# Nanobody design notes: DUF1844 domain-containing protein from unclassified Desulfuromonas

The target is a DUF1844 domain-containing protein, and the binder is a nanobody of 118 residues. Every structure and every effect on binding described here was computed, not measured in an experiment. Residues are numbered sequentially along each chain, not by an antibody scheme.

Target sequence: MRISDRYRMVFDAISGHLARMRQAEQEKTAGVLDCIANAVSELRAQLETVGEIPQIKLEQRLAPILLSVHALLDRARVLLEADGCNDDAAAIWELEQQIYRLLNDL

Starting nanobody: QVQLQESGGGLVQAGGSLRLSCAGSGRTFSIFLMAWFRQAPGKEREFVSSIKWRTGSRVYRDSVKGRFTIARDNAANAVYLQMNSLKPEDTAVYYCAALDRETPSKYWGQGTQVTVSS

The predicted pose of the binder on its target:
């Protein structure tokens, strides 16, 4: 699978989880949803052009984005754990693992 | 578990240099990447530089490329950020992060203040 396809899959997974959390009607802290929304926004900025990045430039172009996204998701996970929202925190942890695997393969 | 400790921050005049250190302890053999982030007051935390632990492959934010150098010291379980040609806009708290291959990375240091005066 191409790195660009994996990048889009990560975007879709994170976006999908954000949508599910917003639908769940819990009074989430604005900080948690903001962190995840910011992560989606960071990924979206490269989304339409990720398939045009030359192979030798992938790490330089994507690692800054993916590391920033990971930091935002990890912040959200910590806040969710502090609030006792363990199912959502576990889901965010799985998304962090997808980011790790992509970073490792660049 | 990994514990990270930053050091080397301080006050420096524009054009000056500082060298930040991040020493890791604990279960460091599973770390695949270490990174520096920074956060200025009222701004979001931003990526600065990273290094893959085993390969030494380095990545830099565009605005620091050519001025900052990340390096690792495997014997000391440490990474360094050499910051040259410092500008007032580099003023921030600098955080070291480590990404573990086997567990979610939440290994952040407590930060070290860098202040660049004009």
């Amino acid at each position: 699978m191409r790195i660009s396809d994996r990048y889009r899959m990560v975007f879709d997974a994170i976006s999908g989880h954000l949508a599910r959390m917003r639908q769940a009607e819990q009074e989430k802290t604005a900080g948690v949803l903001d962190c995840i929304a910011n992560a989606v926004s960071e990924l979206r900025a490269q989304l339409e052009t990720v398939g045009e990045i030359p192979q030798i430039k992938l790490e330089q172009r994507l690692a800054p984005i993916l590391l920033s996204v990971h930091a935002l998701l990890d912040r959200a996970r910590v806040l969710l754990e502090a609030d006792g929202c363990n199912d959502d925190a576990a889901a965010i942890w799985e998304l962090e693992q997808q980011i790790y695997r992509l970073l490792n393969d660049l | 578990q990994v514990q990270l400790q930053e050091s080397g921050g301080g006050l420096v005049q524009a054009g000056g240099s500082l060298r930040l250190s991040c020493a890791g302890s604990g279960r460091t053999f599973s770390i695949f990447l270490m990174a520096w982030f920074r956060q200025a007051p009222g701004k979001e935390r931003e990526f600065v530089s990273s290094i893959k632990w085993r390969t030494g492959s380095r990545v830099y934010r565009d605005s620091v490329k050519g001025r900052f150098t990340i390096a690792r010291d495997n014997a000391a379980n440490a990474v360094y950020l050499q910051m040259n040609s410092l500008k007032p806009e580099d003023t921030a708290v600098y955080y070291c992060a480590a990404l573990d291959r086997e567990t979610p990375s939440k290994y952040w240091g407590q930060g070290t203040q860098v202040t660049v005066s004009s």

In the predicted complex, the starting nanobody sat on a helical face of the target. F32 in CDR1 packed on target Y100, L103 and N104, while L33 reached target L67. In CDR2, K52 formed a salt bridge with target E59 and a hydrogen bond to the backbone of L103. S57 also hydrogen-bonded to E59, and V59 packed on E59, Q60, A63 and P64. In CDR3, L99 lay against target L67 and Y100, and P104 against W93. Framework residues F37, F47 and W108 covered target P64, L67 and A71, and E44 hydrogen-bonded to N38. Each mutant below is compared with the running best, which at first was this design.

1. The mutant F32W was predicted to be tolerated, scoring level with the running best, which stayed unchanged. F32 had packed on target Y100, L103 and N104. W32 kept L103 and N104 but lost Y100, and the backbone hydrogen bond from binder R58 to target Q60 also disappeared. Both side chains are large and aromatic, which may be why the swap cost so little.

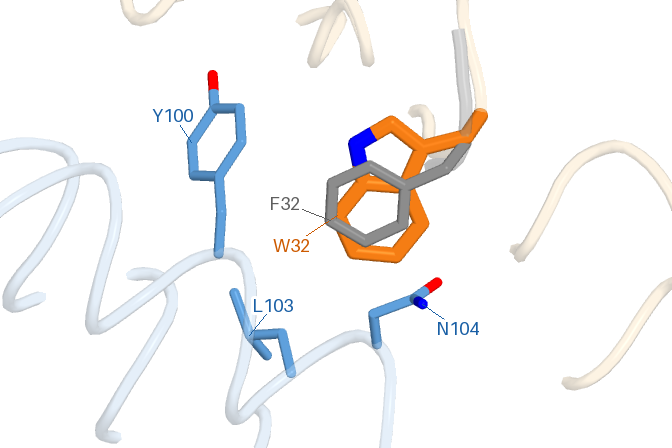
Close-up of F32W, with the old side chain in gray, the new one in orange and target residues Y100, L103 and N104 in blue. Throughout, dashed lines are the polar contacts of just the one model drawn; the description keeps to bonds found in a majority of the models.

2. The mutant K52P and L99F scored far below the running best in silico and was not carried forward. K52 had paired with target E59 and hydrogen-bonded to the backbone of L103, while L99 had packed on L67 and Y100. The model placed the mutant too uncertainly to read new contacts. Proline carries no charge to answer E59, a likely part of the loss, but the share due to L99F is unknown.

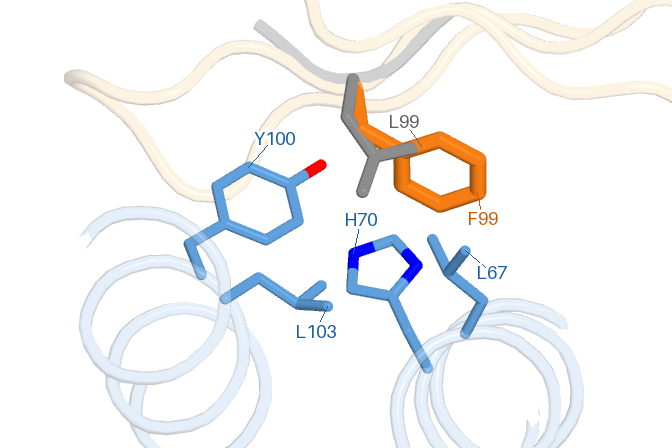
L99F laid onto the earlier design's pose, near target residues L67, H70, Y100 and L103.

3. The mutant L33F, S50R and P104L was predicted to be severely damaging, so the running best stood. L33 had packed on target L67, S50 had sat at the edge of the same leucine, and P104 had covered W93. No trustworthy pose emerged. A charged arginine is a poor match for L67, which may have hurt, though the three mutations cannot be separated.

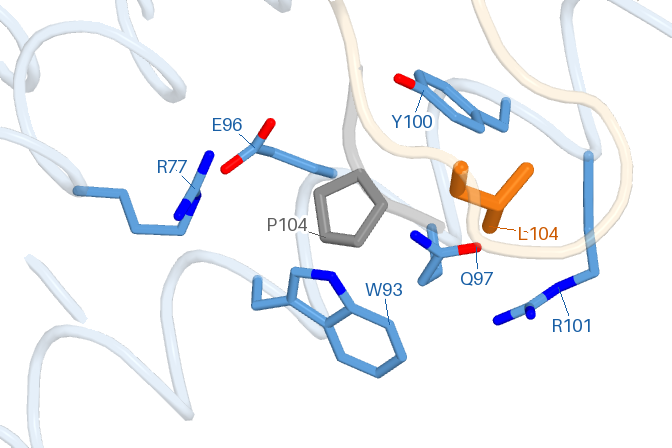
P104L laid onto the earlier design's pose, near target residues R77, W93, E96, Q97, Y100 and R101.

4. The mutant S57Y, R101S and P104T greatly underperformed the running best in silico and was dropped. T104 exchanged P104's packing on target W93 for contacts with Q97 and Y100, including a hydrogen bond to Q97 and another from its own backbone to Y100. Binder R101 had no lasting target contact before or after its change to serine. Y57 packed on target E59 but lost S57's hydrogen bond to it, and R58 lost its backbone bond to Q60. The lost hydrogen bonds may have outweighed the gains at 104, but this is uncertain.

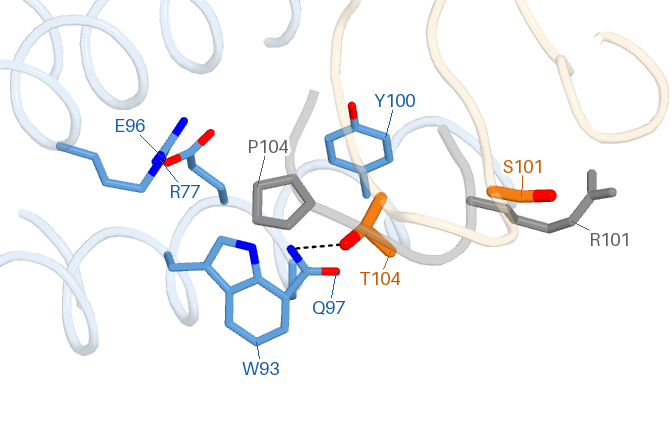
Close-up of P104T and R101S, with target residues R77, W93, E96, Q97 and Y100.

5. The mutant F32K and L99I was predicted to be far worse than the running best, which was retained. F32 had packed on target Y100, L103 and N104, and L99 on L67 and Y100. The new arrangement was not modelled confidently. Lysine replaces an aromatic surface with a flexible charge, a plausible handicap beside Y100 and L103; the effect of L99I alone remains open.

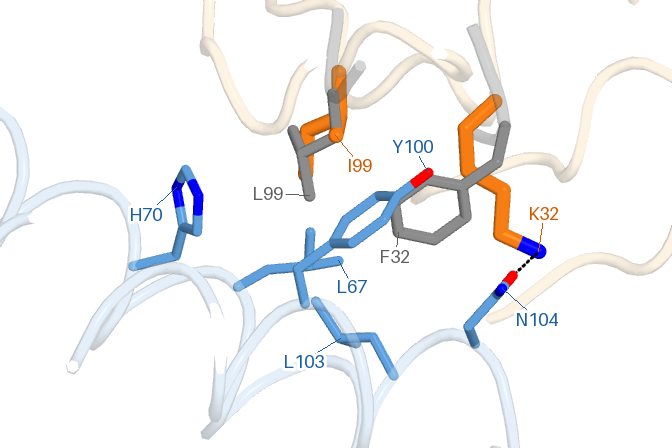
Close-up of L99I and F32K, with target residues L67, H70, Y100, L103 and N104.

6. The mutant T103R and P104R outperformed the running best in silico and replaced it. T103 had made only marginal contact with target W93, Q97 and Y100, and R103 made none that lasted. P104 had packed on W93; R104 packed on Q97 and Y100 instead, despite lying near the like-charged target R101. L99 lost its contact with Y100. Arginine's longer side chain may explain the new coverage at 104, but the pair was tested only together.

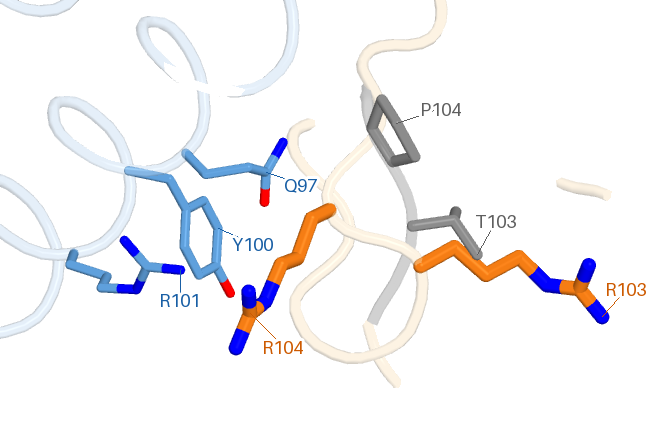
P104R and T103R, with the old binder laid onto the new pose, near target residues Q97, Y100 and R101.

7. The mutant S57Y, L99Q and D100V scored far below the new running best in silico and was set aside. S57 had hydrogen-bonded to target E59, L99 had packed on L67, and D100 had grazed Y100. The predicted pose was too unsure to show what replaced them. Tyrosine is much bulkier than serine and may fit poorly beside E59, but any of the three mutations could be responsible.

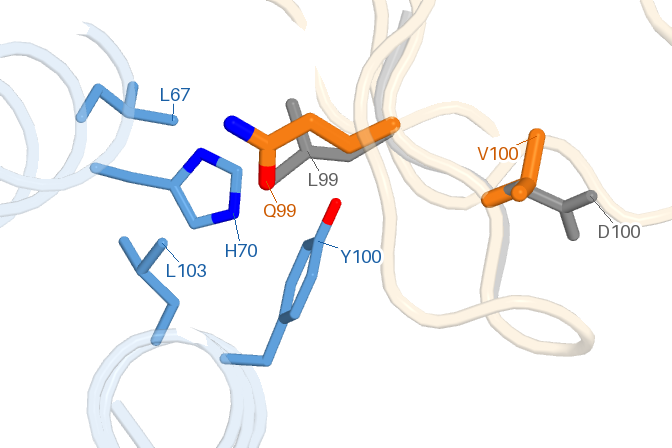
Close-up of L99Q and D100V, with target residues L67, H70, Y100 and L103.

8. The mutant F32W and K52R was predicted to be neutral, about equal to the running best, which was kept. W32 held target Y100, L103 and N104 and added a hydrogen bond to Y100. R52 preserved the salt bridge with E59 and the hydrogen bond to the backbone of L103, but lost K52's similar bond to L106. The backbone of D100 also gained a hydrogen bond to Y100. Both mutations conserve the original chemistry, aromatic for aromatic and positive for positive, which fits the flat result.

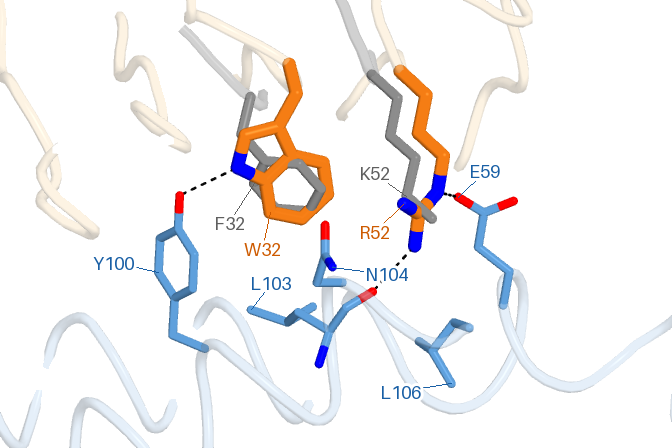
Close-up of K52R and F32W, with target residues E59, Y100, L103, N104 and L106.

9. The mutant F32T, S57N and D100Y underperformed the running best in silico and was not adopted. T32 kept only target Y100 of the three residues F32 had covered. N57 lost the hydrogen bond to E59, and Y100 of the binder found no stable partner. L99 shifted from target L67 to Y100, while F37 gained S68. Threonine's smaller surface probably contributed, though the other two mutations may also have mattered.

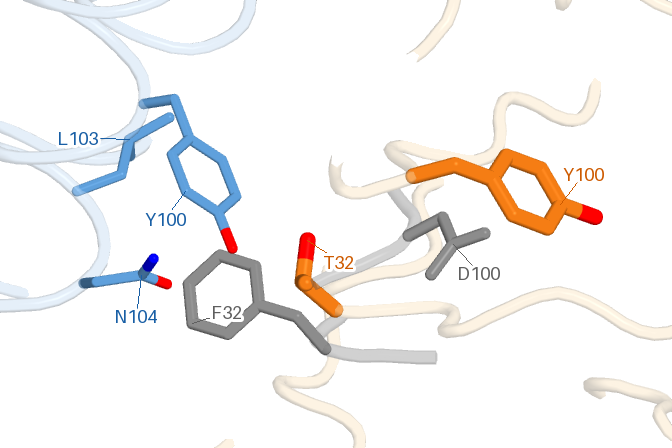
Close-up of F32T and D100Y, with target residues Y100, L103 and N104.

10. The mutant S50E, L99N and K106R was predicted to be strongly damaging, leaving the running best in place. S50 had sat beside target L67, L99 had packed on that leucine, and K106 had both packed on and hydrogen-bonded to H70. The replacements could not be positioned reliably. K106R retains a positive charge, whereas S50E puts a negative one near a greasy leucine, a possible but unproven source of trouble.

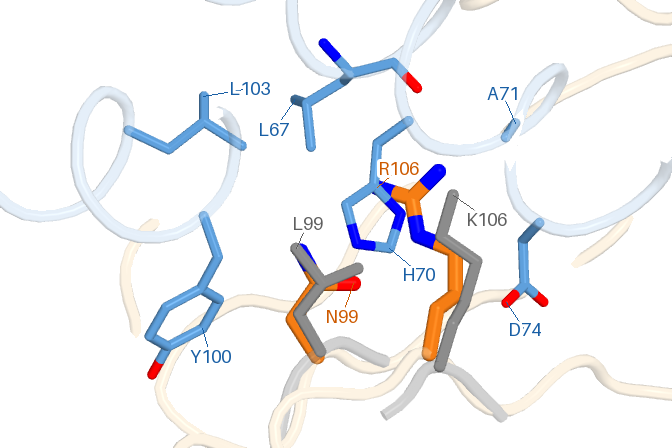
K106R and L99N laid onto the earlier design's pose, near target residues L67, H70, A71, D74, Y100 and L103.

11. The mutant S50F, V59W and K106R scored below the running best in silico and was rejected. On paper it gained contacts: F50 packed on target E59, A63 and L67, and R106 hydrogen-bonded to H70 and the backbone of L67 while packing on H70, A71 and D74. W59 hydrogen-bonded to the backbone of Q60 but no longer packed on E59 or A63. E44 lost its bond to N38, and L99 moved from L67 to Y100. These contacts do not readily explain the drop; the bulk of the two new aromatics may have disturbed their neighbors.

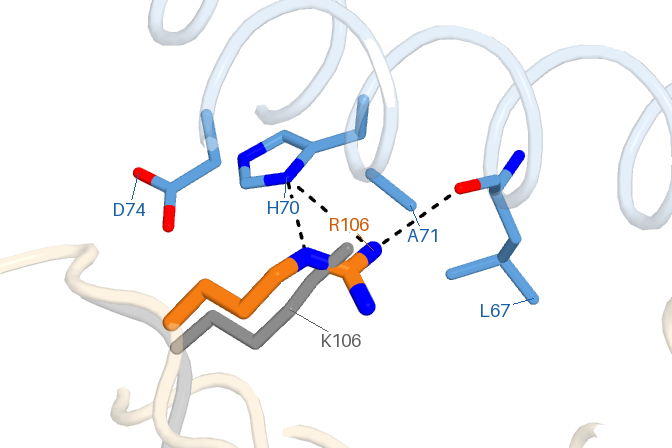
Close-up of K106R, with target residues L67, H70, A71 and D74.

12. The mutant K52H, S57N and V59M was predicted to bind far less well than the running best, which remained. K52 had bridged to target E59 and hydrogen-bonded to the backbones of L103 and L106, S57 had also bonded to E59, and V59 had packed on E59, Q60, A63 and P64. None of the new contacts could be assigned with confidence. Histidine is often uncharged near neutral pH, so it may answer E59 less well than lysine, but three changes came at once.

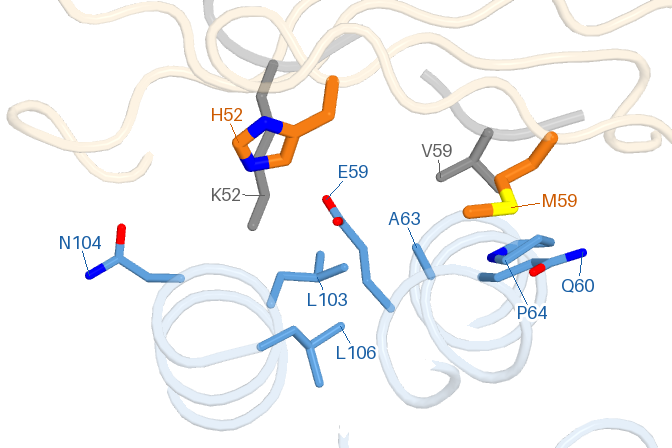
Close-up of V59M and K52H, with target residues E59, Q60, A63, P64, L103, N104 and L106.

13. The mutant L99D was predicted to be advantageous and became the running best. L99 had packed on target L67; D99 instead packed on and hydrogen-bonded to Y100. K106 gained packing on A71, while E44 lost its bond to N38 and K52 its packing on E59. As the only mutation, L99D can take the credit, and its polar link to Y100 may have repaid the lost contact with L67.

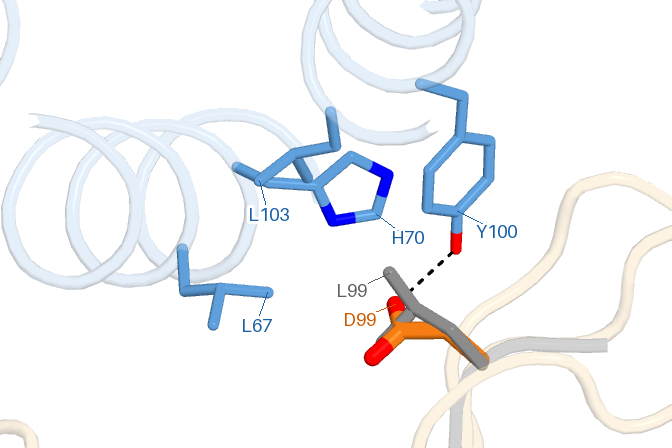
Close-up of L99D, with target residues L67, H70, Y100 and L103.

14. The mutant W53S, D99L and K106W scored above the running best in silico and took its place. Position 53 made no steady target contact before or after. L99, restored, packed on target Y100 without D99's hydrogen bond. W106 packed on L67, A71 and D74 and hydrogen-bonded to H70, with a further bond from its backbone to D74. E44 regained its bond to N38, although K52 lost its bond to the backbone of L103 and R45 came near the like-charged R75. Tryptophan's broad aromatic surface may account for the wider coverage at 106, but the gain belongs to the set.

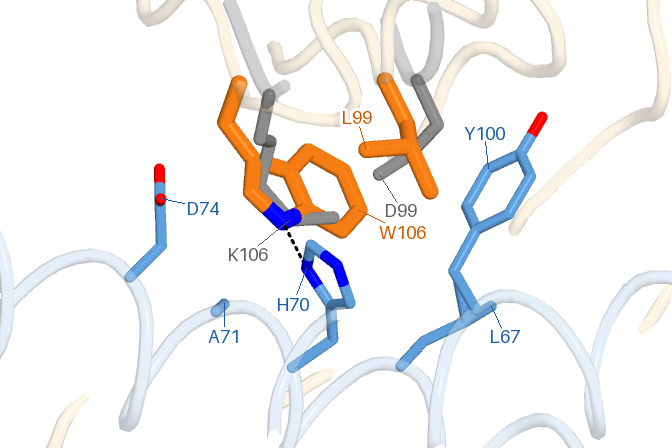
Close-up of K106W and D99L, with target residues L67, H70, A71, D74 and Y100.

15. The mutant L99Y was predicted to be highly damaging, and the running best was kept. Y99 still packed on target Y100 and added H70. Elsewhere, R104 lost its packing on Q97, and S105 lost hydrogen bonds to D74 and R77. Tyrosine's extra size may have pushed these CDR3 neighbors out of place.

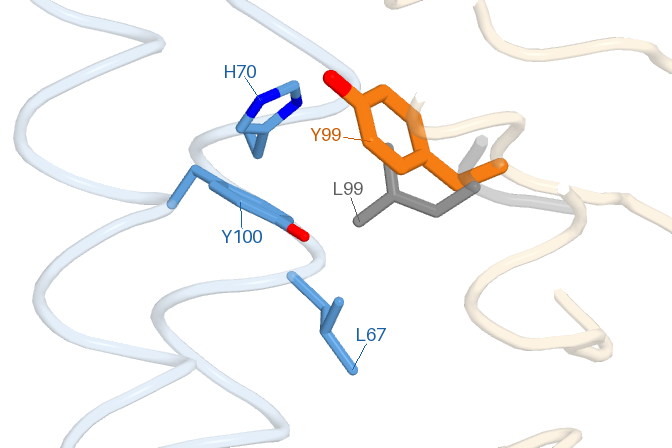
Close-up of L99Y, with target residues L67, H70 and Y100.

16. The mutant K52Y and S57R underperformed the running best in silico and was discarded. Y52 packed on target E59 but gave up K52's salt bridge, while R57 replaced S57's hydrogen bond with a salt bridge to the same glutamate. V59 lost its packing on E59 and Q60. Moving the positive charge from 52 to 57 apparently did not compensate, perhaps because the larger side chains disturbed V59.

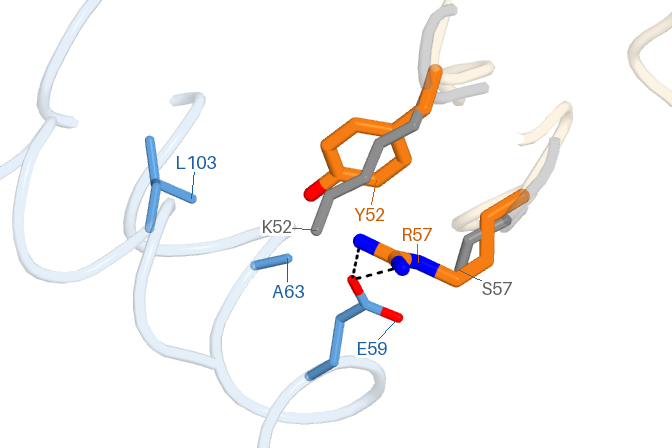
Close-up of K52Y and S57R, with target residues E59, A63 and L103.

17. The mutant V59N was predicted to be tolerated, level with the running best, which did not change. N59 kept its packing on target E59, A63 and P64 and gained a hydrogen bond to E59, but lost Q60. R58 lost its backbone bond to Q60, and R45 moved away from the like-charged R75. Asparagine is close to valine in size, and its new polar contact may have offset the losses.

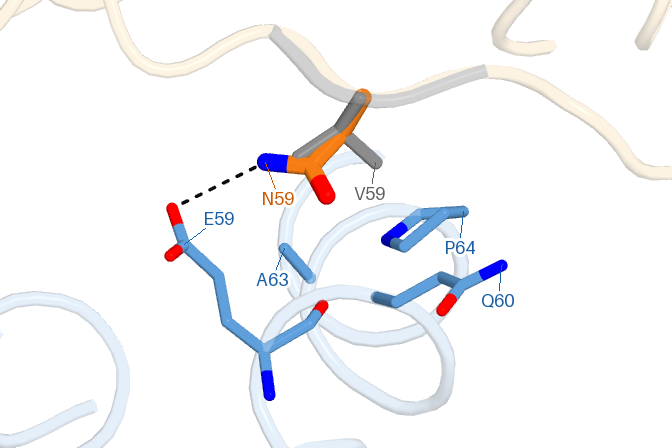
Close-up of V59N, with target residues E59, Q60, A63 and P64.

The overall best was therefore the mutant from paragraph 14. It differs from the starting design by W53S, T103R, P104R and K106W, and its predicted binding is far better.

Final nanobody: QVQLQESGGGLVQAGGSLRLSCAGSGRTFSIFLMAWFRQAPGKEREFVSSIKSRTGSRVYRDSVKGRFTIARDNAANAVYLQMNSLKPEDTAVYYCAALDRERRSWYWGQGTQVTVSS

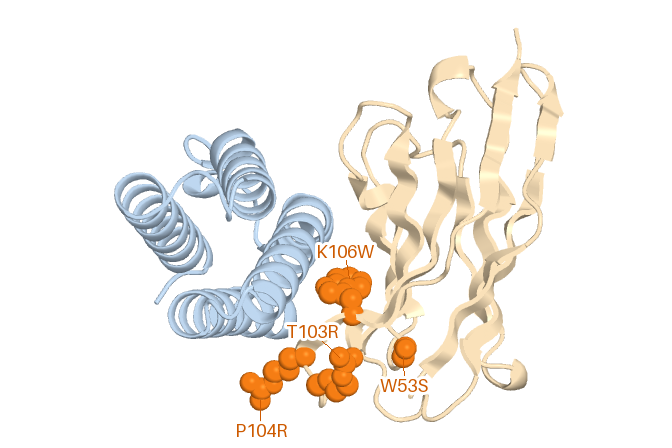
The whole final complex, with the target in pale blue, the binder in pale orange and the side chains that differ from the start as orange spheres.

**What this target wants from a binder**

The predictions favor a nanobody that answers target E59 with charge and covers the helical surface around L67, A71 and Y100. At 52, a positive side chain looks best: arginine was tolerated alongside F32W, while mutants with proline, histidine or tyrosine fell behind, always in company. At 57, the small serine that hydrogen-bonds to E59 was never bettered by tyrosine, asparagine or arginine, though none was tested alone. At 32, a large aromatic is favored; tryptophan matched phenylalanine, while mutants carrying lysine or threonine scored lower. Position 59 accepts valine or asparagine, and the larger methionine and tryptophan appeared only in weaker combinations.

In CDR3, arginine at 104 and tryptophan at 106 are the favored choices for reaching Q97 and Y100, and L67 through D74, respectively. Each arrived with other mutations, so its own contribution is unproven. Position 99 depends on context: aspartate beat leucine when lysine was at 106, leucine returned in the better set with tryptophan there, and tyrosine was then strongly unfavorable. It is also prudent to leave S50 alone, since arginine, glutamate and phenylalanine all appeared in losing sets. More contacts did not guarantee a better prediction, so a new side chain should be judged by what its neighbors lose as well as by what it touches.